Scientist: The target is a DUF6911 family protein from Pectobacteriaceae, or possibly one domain of it. Its site combines an exposed beta strand with the face of a neighbouring helix.

The target sequence is: MERIEGKKGTLTIDVINSNESEAECLQLRTEKGFYFMTLGGVKDGEYVVKTYRDLSQPDIEIMILGDNWPAQNITKNFDIVKLVFKEFFDTGNVETRLLN

The starting design, an 81-residue minibinder, is: LFSILELIRRLRQRRRRRRRRRFGGGEEAEEYTVTLSSEERNALRSNPGAPPVKNPFSIRIIVVSEKNLPFFLSFLISIIN

A model of the two together, with the target as the first chain:
Amino acid sequence: MERIEGKKGTLTIDVINSNESEAECLQLRTEKGFYFMTLGGVKDGEYVVKTYRDLSQPDIEIMILGDNWPAQNITKNFDIVKLVFKEFFDTGNVETRLLN
Amino acid sequence: LFSILELIRRLRQRRRRRRRRRFGGGEEAEEYTVTLSSEERNALRSNPGAPPVKNPFSIRIIVVSEKNLPFFLSFLISIIN
């Protein structure tokens, strides 16, 4: 029987060599089954960060990789994480209904 | 697929030690990096019938982990395949 202490680390995908869009960076931070995703880029000369958002969660913070993050920006649903990363890998962007 | 195996090989090859502060104060982590051209990325996409990318871009994939590289590899395989 396999024991899993918890998955811990980061996965980052940077878009490079894009001639027609702002640079985009999708990052996952995970620890203990918590998933925190950010999509960062420059839009109209300003750095913009989109996150997962679930306002049904309590207004508390959860520690992931030594930093505290709002629970409302964290998911425990790995299928959402896969959906976000698949879209980004395929297109270089993520639909605003997933990250905003 | 053949391209997935090459991705894994290249990712494992580009390893660097990572500062432990990013992991909450204790353990060193390993950083694994690979860069994929637009052609390589397109060859790996999970929908082989998808139309060619009109505005091609390259990507850099970076994994930072102490001992969970297999989790991240499995994750990458699942979103590509």

Colleague: Every structure and outcome here is a computed prediction, with nothing measured. The binder lays its third strand along the target's strand and its third helix against the nonpolar surface beside it. Each mutant is compared with the baseline, the best design so far.

Scientist: What happens with R41D/F72M?

Colleague: It is a large predicted loss, with no reliable placement on the target. In the baseline, binder Arg41 hydrogen-bonds to the backbone of target Phe89 and Asp90, and binder Phe72 covers target Lys8 through Leu11 and Thr30. Aspartate may repel Asp90, and methionine lacks the flat ring, so either swap could be responsible.

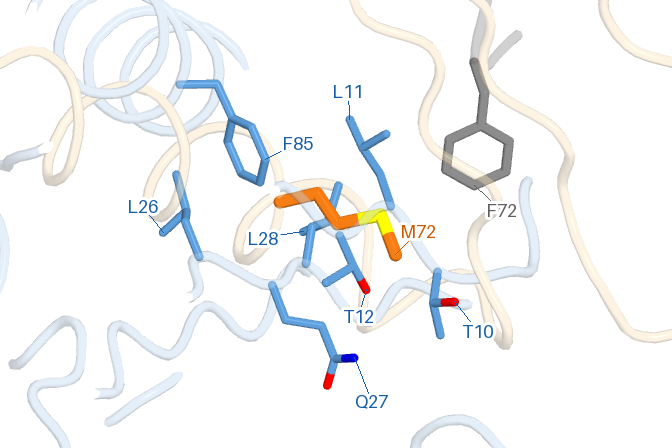
F72M on the baseline pose, with the old side chain gray, the new one orange and target residues, including Thr10, Leu11 and Leu28, blue. Here and below, any dashes link polar atoms that lie close in one sampled model; the text counts only contacts that most of the models share.

Scientist: And F71Q/F75V, in the third helix?

Colleague: That comes out behind in the prediction. Binder Phe75 reaches target Leu11, Phe78, Val81, Lys82 and Phe85, whereas valine reaches only Phe78. Gln71 gives up the old ring's packing against target Lys7 and Phe78, and hydrogen bonds to target Lys8 disappear. The replacements probably leave this nonpolar surface poorly covered.

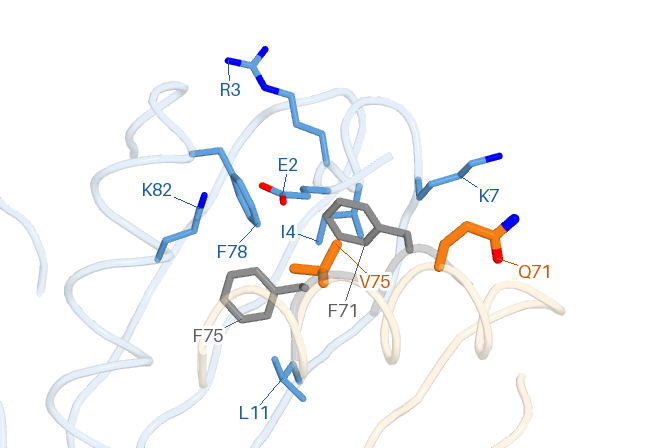
F71Q/F75V with target Ile4, Lys7, Leu11, Phe78 and Lys82.

Scientist: How does L44V/I59T/F71M fare?

Colleague: It is expected to be a much weaker binder. Binder Leu44 and Ile59 both rest on target Phe89, with Ile59 also meeting target Ile13. Shorter valine and polar threonine may loosen that cluster while position 71 loses its ring, but the new arrangement is too uncertain to tell.

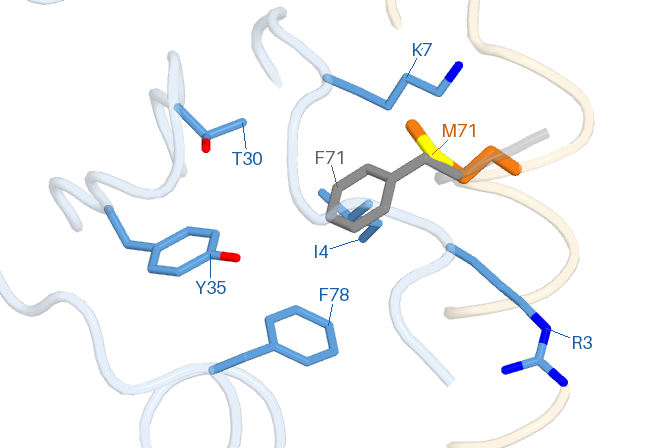
F71M with target Ile4, Lys7, Tyr35 and Phe78.

Scientist: What about R45Y/F72L?

Colleague: The predicted loss is large. Tyr45 keeps the binder loop against target Phe89 and Asp90 and adds a hydrogen bond to Asp90. Leu72, however, makes no lasting contact, and hydrogen bonds to the target backbone at Lys8 and Asp90 go. This suggests that being nonpolar is not enough at position 72.

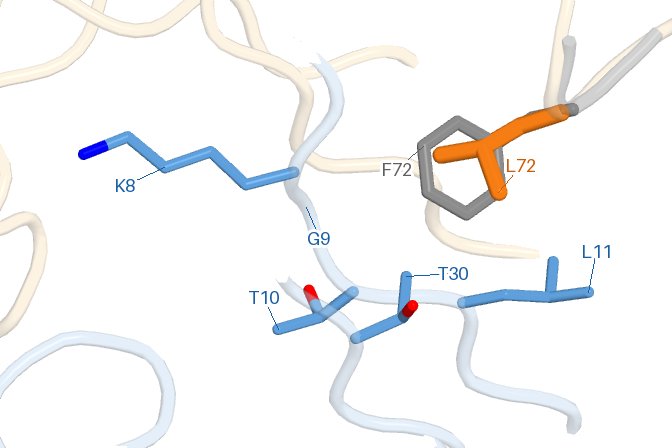
F72L with target Lys8 through Leu11 and Thr30.

Scientist: What does F71E/F72E do?

Colleague: It falls far behind in the prediction. Glu71 only grazes target Ile4 and Lys7, and Glu72 finds no steady partner. The binder shifts, gaining a salt bridge from its Arg41 to target Glu22 but losing the packing of its Phe23. Carboxylates are costly to bury, which plausibly makes them poor substitutes for these rings.

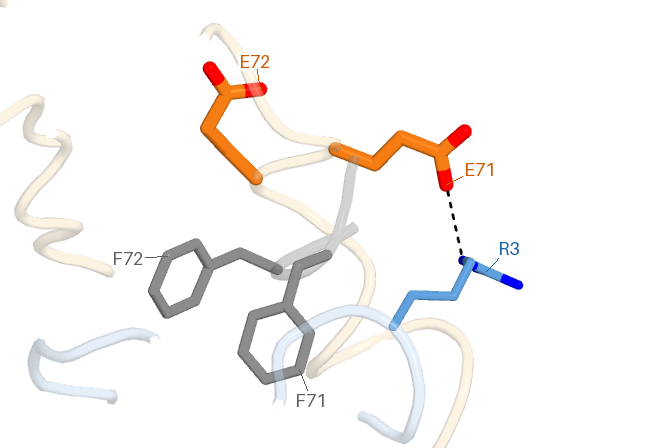
F71E/F72E with target Arg3, the old binder laid onto the new pose.

Scientist: And N55H/V64A/L76Q?

Colleague: Much weaker binding is expected, and no dependable pose emerges. In the baseline, binder Val64 pairs with target Thr10 through its backbone, Leu76 touches target Leu11, and Asn55 just brushes target Glu20. Alanine could keep a backbone bond, so polar glutamine beside Leu11 is a reasonable suspect, though nothing isolates it.

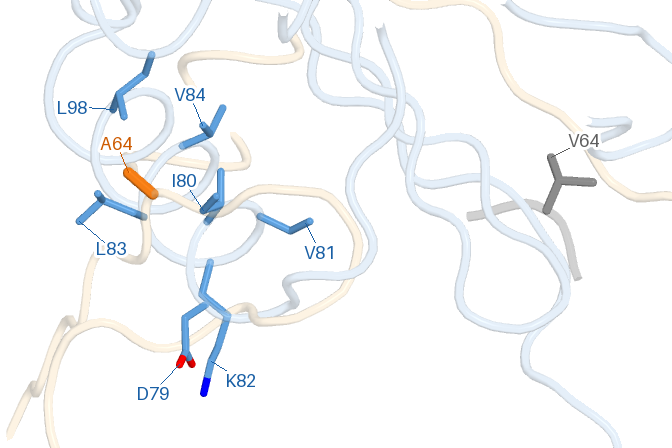
V64A laid onto the baseline pose, with target Asp79 through Val84 and Leu98.

Scientist: Where does F23M/R60D/I80G land?

Colleague: Far behind in the prediction, without a settled complex. Binder Arg60 forms a salt bridge with target Asp14, so aspartate would put like charges together. The other swaps remove the ring lying on target Lys8, Gly9 and Leu65, and a side chain touching target Phe89. Glycine may also fray the helix.

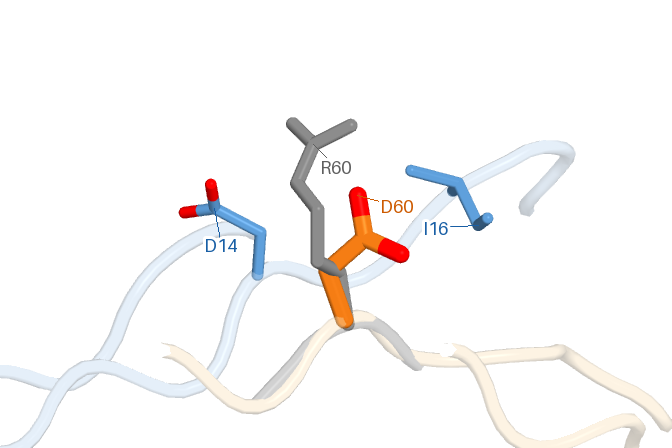
R60D with target Asp14 and Ile16.

Scientist: What of R60L/I61L, in the third strand?

Colleague: Another large predicted loss, with the binder's position unresolved. Leucine cannot replace the salt bridge to target Asp14, while binder Ile61 only skims target Leu11 through Ile13 to begin with. The missing charge may matter, as may losing a beta-branched residue that favors strands.

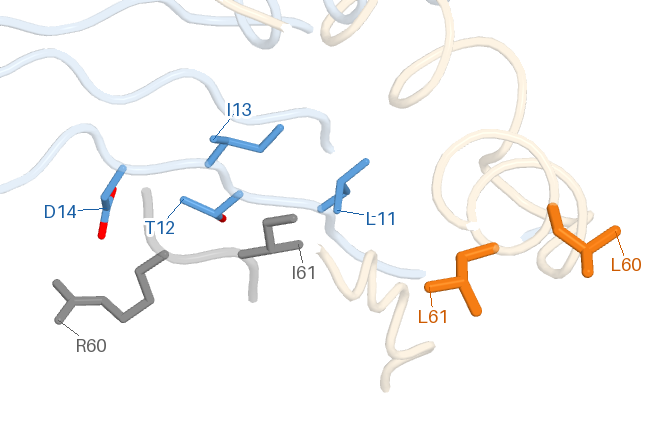
R60L/I61L on the baseline pose, with target Leu11 through Asp14.

Scientist: How about R45Y/P56Y/F72D?

Colleague: This mutant is expected to bind far more weakly, and its contacts cannot be read reliably. Aspartate puts a charge where binder Phe72 meets target Leu11, a likely penalty. Binder Pro56 hardly reaches target Asn17, but replacing it could loosen the loop, and Tyr45 may contribute too.

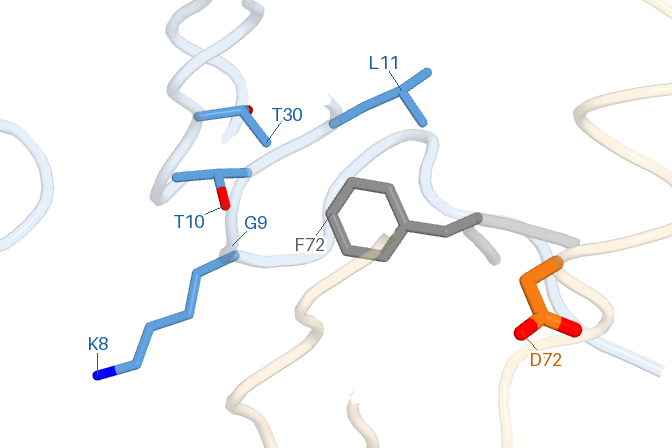
F72D with target Lys8 through Leu11 and Thr30.

Scientist: And R45K/F71M/F72R?

Colleague: The prediction puts it far behind and offers no trustworthy pose. Lysine keeps the charge at binder position 45, but the adjacent helix rings both go. Arginine at 72 would bring positive charge near target Lys7 and Lys8, which may suit the patch no better than an acid does.

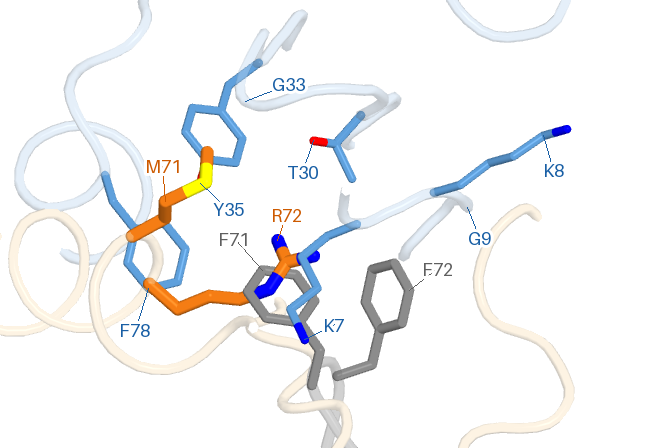
F71M/F72R on the baseline pose, with target Lys7, Lys8, Thr30 and Phe78.

Scientist: What comes of E66K/F72S?

Colleague: A large predicted loss, with no clear docking. Binder Glu66 has only a glancing contact with target Lys8, though reversing its charge could add repulsion. The likelier cause is that serine is too small to cover the surface under binder Phe72.

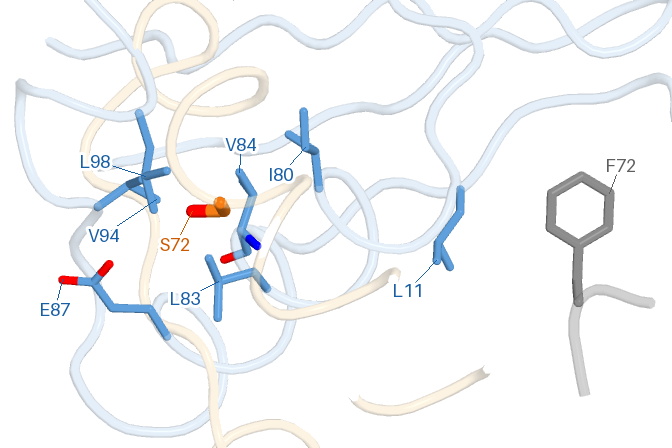
F72S laid onto the baseline pose, with target Leu11, Ile80, Leu83 and Val84.

Scientist: And F23A/R45F/F72K?

Colleague: It is expected to be a far weaker binder. Binder Phe23 and Phe72 both lie against target Lys8 and Gly9, so losing both rings probably uncovers that stretch. Phe45 also removes a positive charge near target Asp90. The modelled complex is too doubtful to separate these effects.

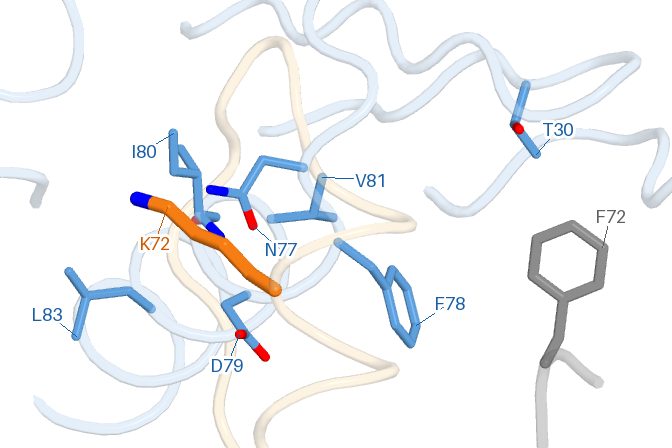
F72K on the baseline pose, with target Thr30, Phe78 and Val81.

Scientist: What happens with R20S/P48K/S58R?

Colleague: It comes out ahead in the prediction and becomes the baseline. Binder Ser58 pairs with the backbone of target Ile16, but Arg58 pairs with target Asp14, forms a salt bridge to it and leans on Ile16. The strand has thus slipped by two residues. Binder Arg41 leaves target Phe89 and Asp90 for a salt bridge with target Glu22, while binder Arg45 and Ser46 gain hydrogen bonds to Asp90. Arg58 is the tempting explanation, since loop positions 20 and 48 make no steady contact, but those swaps could act indirectly.

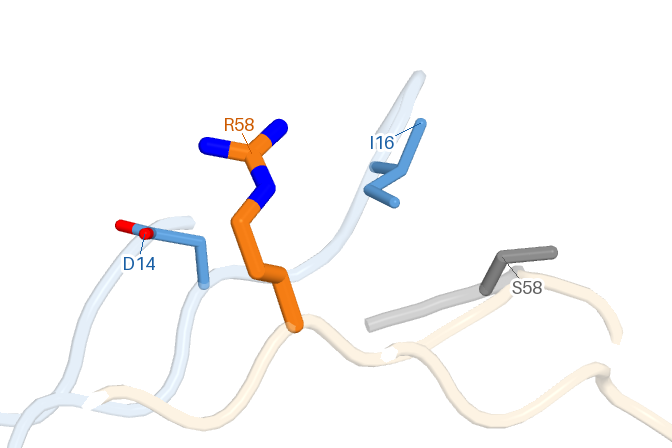
S58R with target Asp14 and Ile16, the old binder laid onto the new pose.

Scientist: How does R45Y/F71I compare with that baseline?

Colleague: It is a predicted loss. Binder Arg45 hydrogen-bonds to target Asp90, which tyrosine scarcely touches, and the Ser46 bonds and Arg41 salt bridge also go. Ile71 meets target Arg3, Ile4 and Lys7 but loses Phe78. New polar contacts with target Lys8 and Ile16 apparently do not compensate.

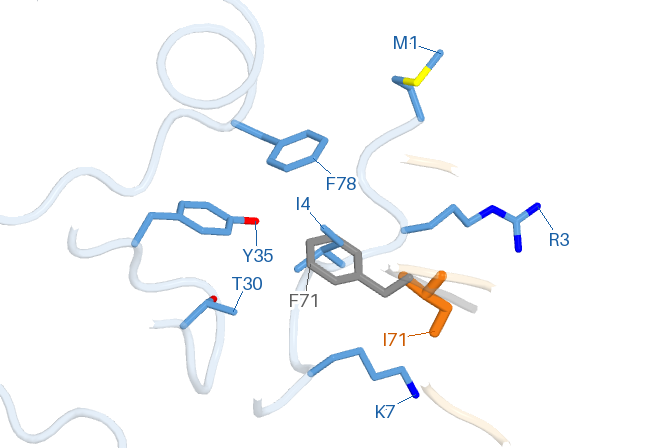
F71I with target Arg3, Ile4, Lys7 and Phe78.

Scientist: What about V64P/P70N?

Colleague: This is expected to be a stronger binder, and both swaps join the baseline. Pro64 rests against target Lys8 as valine does, position 70 has no steady contact either way, and binder Arg45 loses its hydrogen bond to target Asp90. The contacts do not explain the gain. Proline might stiffen the loop, or its removal might ease the helix.

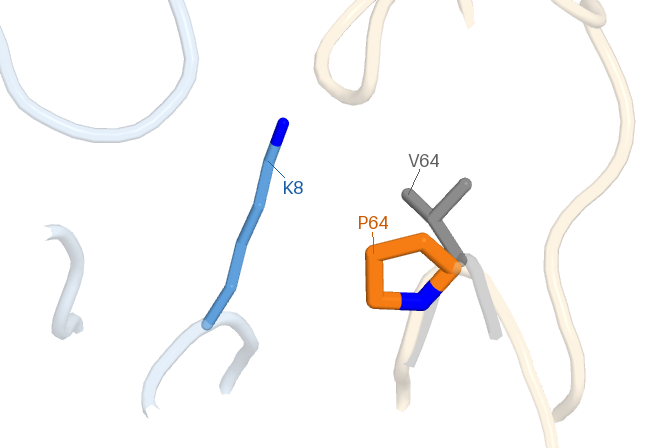
V64P with target Lys8.

Scientist: And I59T/F71N/F72D?

Colleague: It trails far behind in the prediction, with no convincing placement. Polar groups replace binder Ile59 on target Ile13 and the rings on target Phe78 and Leu11. Lost nonpolar packing is the probable cause, though each swap's share is unknown.

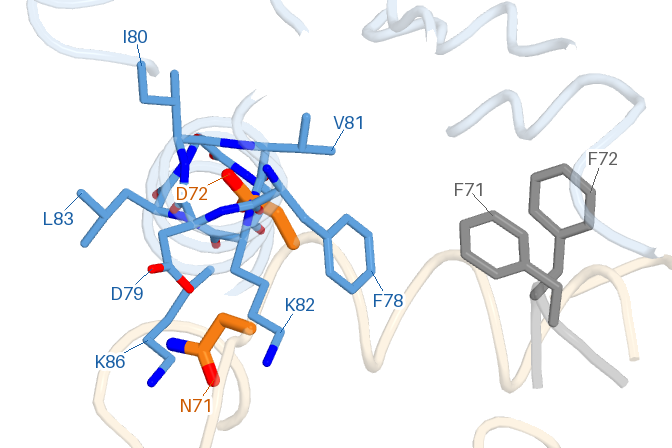
F71N/F72D on the baseline pose, with target Phe78 through Lys86.

Scientist: What does A29V/F57L/F75L give?

Colleague: It comes out about level in the prediction, so the baseline stays. Leu57 keeps target Ile13, Val15 and Phe89 but loses Phe88, and Leu75 keeps all its partners except target Phe85. Position 29 remains out of steady contact, while binder Arg41 gains contacts with target Phe88 and Phe89. Leucine seems to preserve enough packing, reaching further at 75 than valine does.

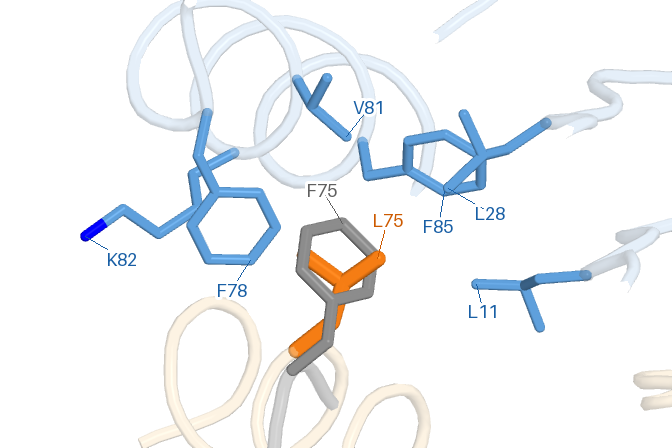
F75L with target Leu11, Phe78, Val81, Lys82 and Phe85.

Scientist: How about F57V/R58S/I79F?

Colleague: Predicted binding is essentially unchanged, and the swaps are not kept. Val57 loses target Phe88 and Phe89, and binder Ile59 leaves target Ile13. Binder Phe79 now reaches Ile13 and Phe89, and Arg41 returns to Phe89, perhaps compensating. Ser58 retains the backbone bond to target Asp14, so the shifted pairing does not need arginine here.

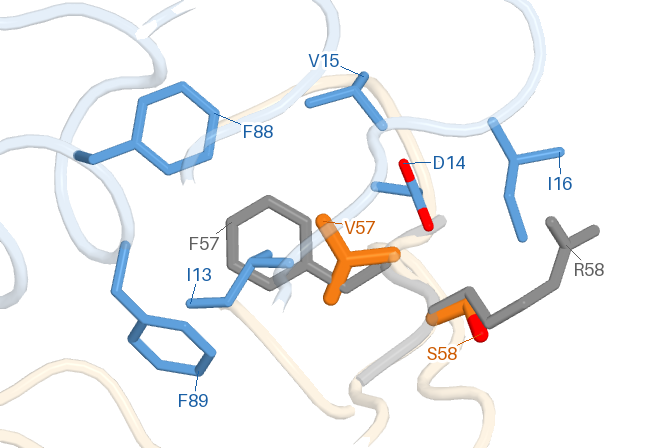
F57V/R58S with target Ile13 through Ile16, Phe88 and Phe89.

Scientist: And P56L/F72T/I79L?

Colleague: That is a large predicted loss. Binder Leu56 and Leu79 keep their predecessors' contacts, but Thr72 holds only target Leu11, losing Lys8, Gly9, Thr10 and Thr30. Links to target Glu22 and binder Ile59's packing also vanish. The missing ring is the likeliest cause, though it does not change alone.

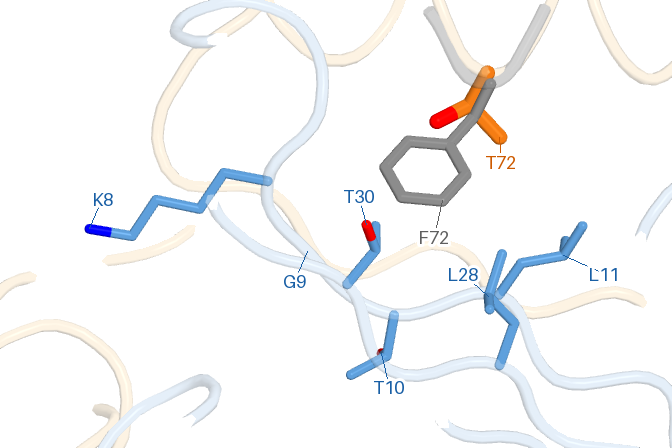
F72T with target Lys8 through Leu11, Leu28 and Thr30.

Scientist: Which design is best overall?

Colleague: The one carrying R20S/P48K/S58R and V64P/P70N, which is expected to be a much stronger binder than the start and has a confidently predicted interface.

Its sequence is: LFSILELIRRLRQRRRRRRSRRFGGGEEAEEYTVTLSSEERNALRSNKGAPPVKNPFRIRIIVPSEKNLNFFLSFLISIIN

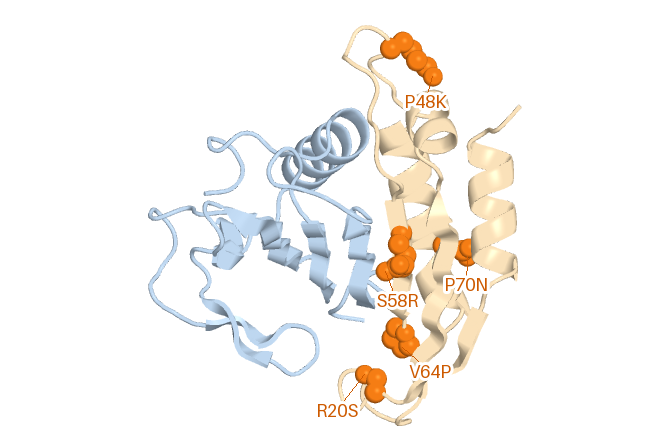
The whole final complex, with the target pale blue, the binder pale orange and side chains that differ from the start as orange spheres.

Scientist: What does this target want from a binder?

Colleague: The predictions favor a paired strand beside a nonpolar helix face. In the best design, binder residues 56, 58, 60 and 62 make backbone bonds to target Ile16, Asp14, Thr12 and Thr10, respectively. Arginines at binder positions 60 and 41 complement target Asp14 and Glu22, and binder Ser46 hydrogen-bonds to target Asp90.

On the binder's helix, they favor Phe72 over target Lys8 through Leu11, and Phe71 against target Lys7 and Phe78. Every mutant replacing Phe72 falls far behind, although each carries other swaps. Binder positions 57, 75 and 79 appear to accept some other nonpolar side chains, provided the surface from target Phe78 to Phe89 stays largely covered. Binder Leu36, Leu44 and Ile80 add nonpolar packing on that Phe89, and binder Ile59 on target Ile13.

The predictions argue against removing the rings at 71 and 72, putting polar or charged groups into the nonpolar contacts, and giving up Arg60's charge opposite target Asp14.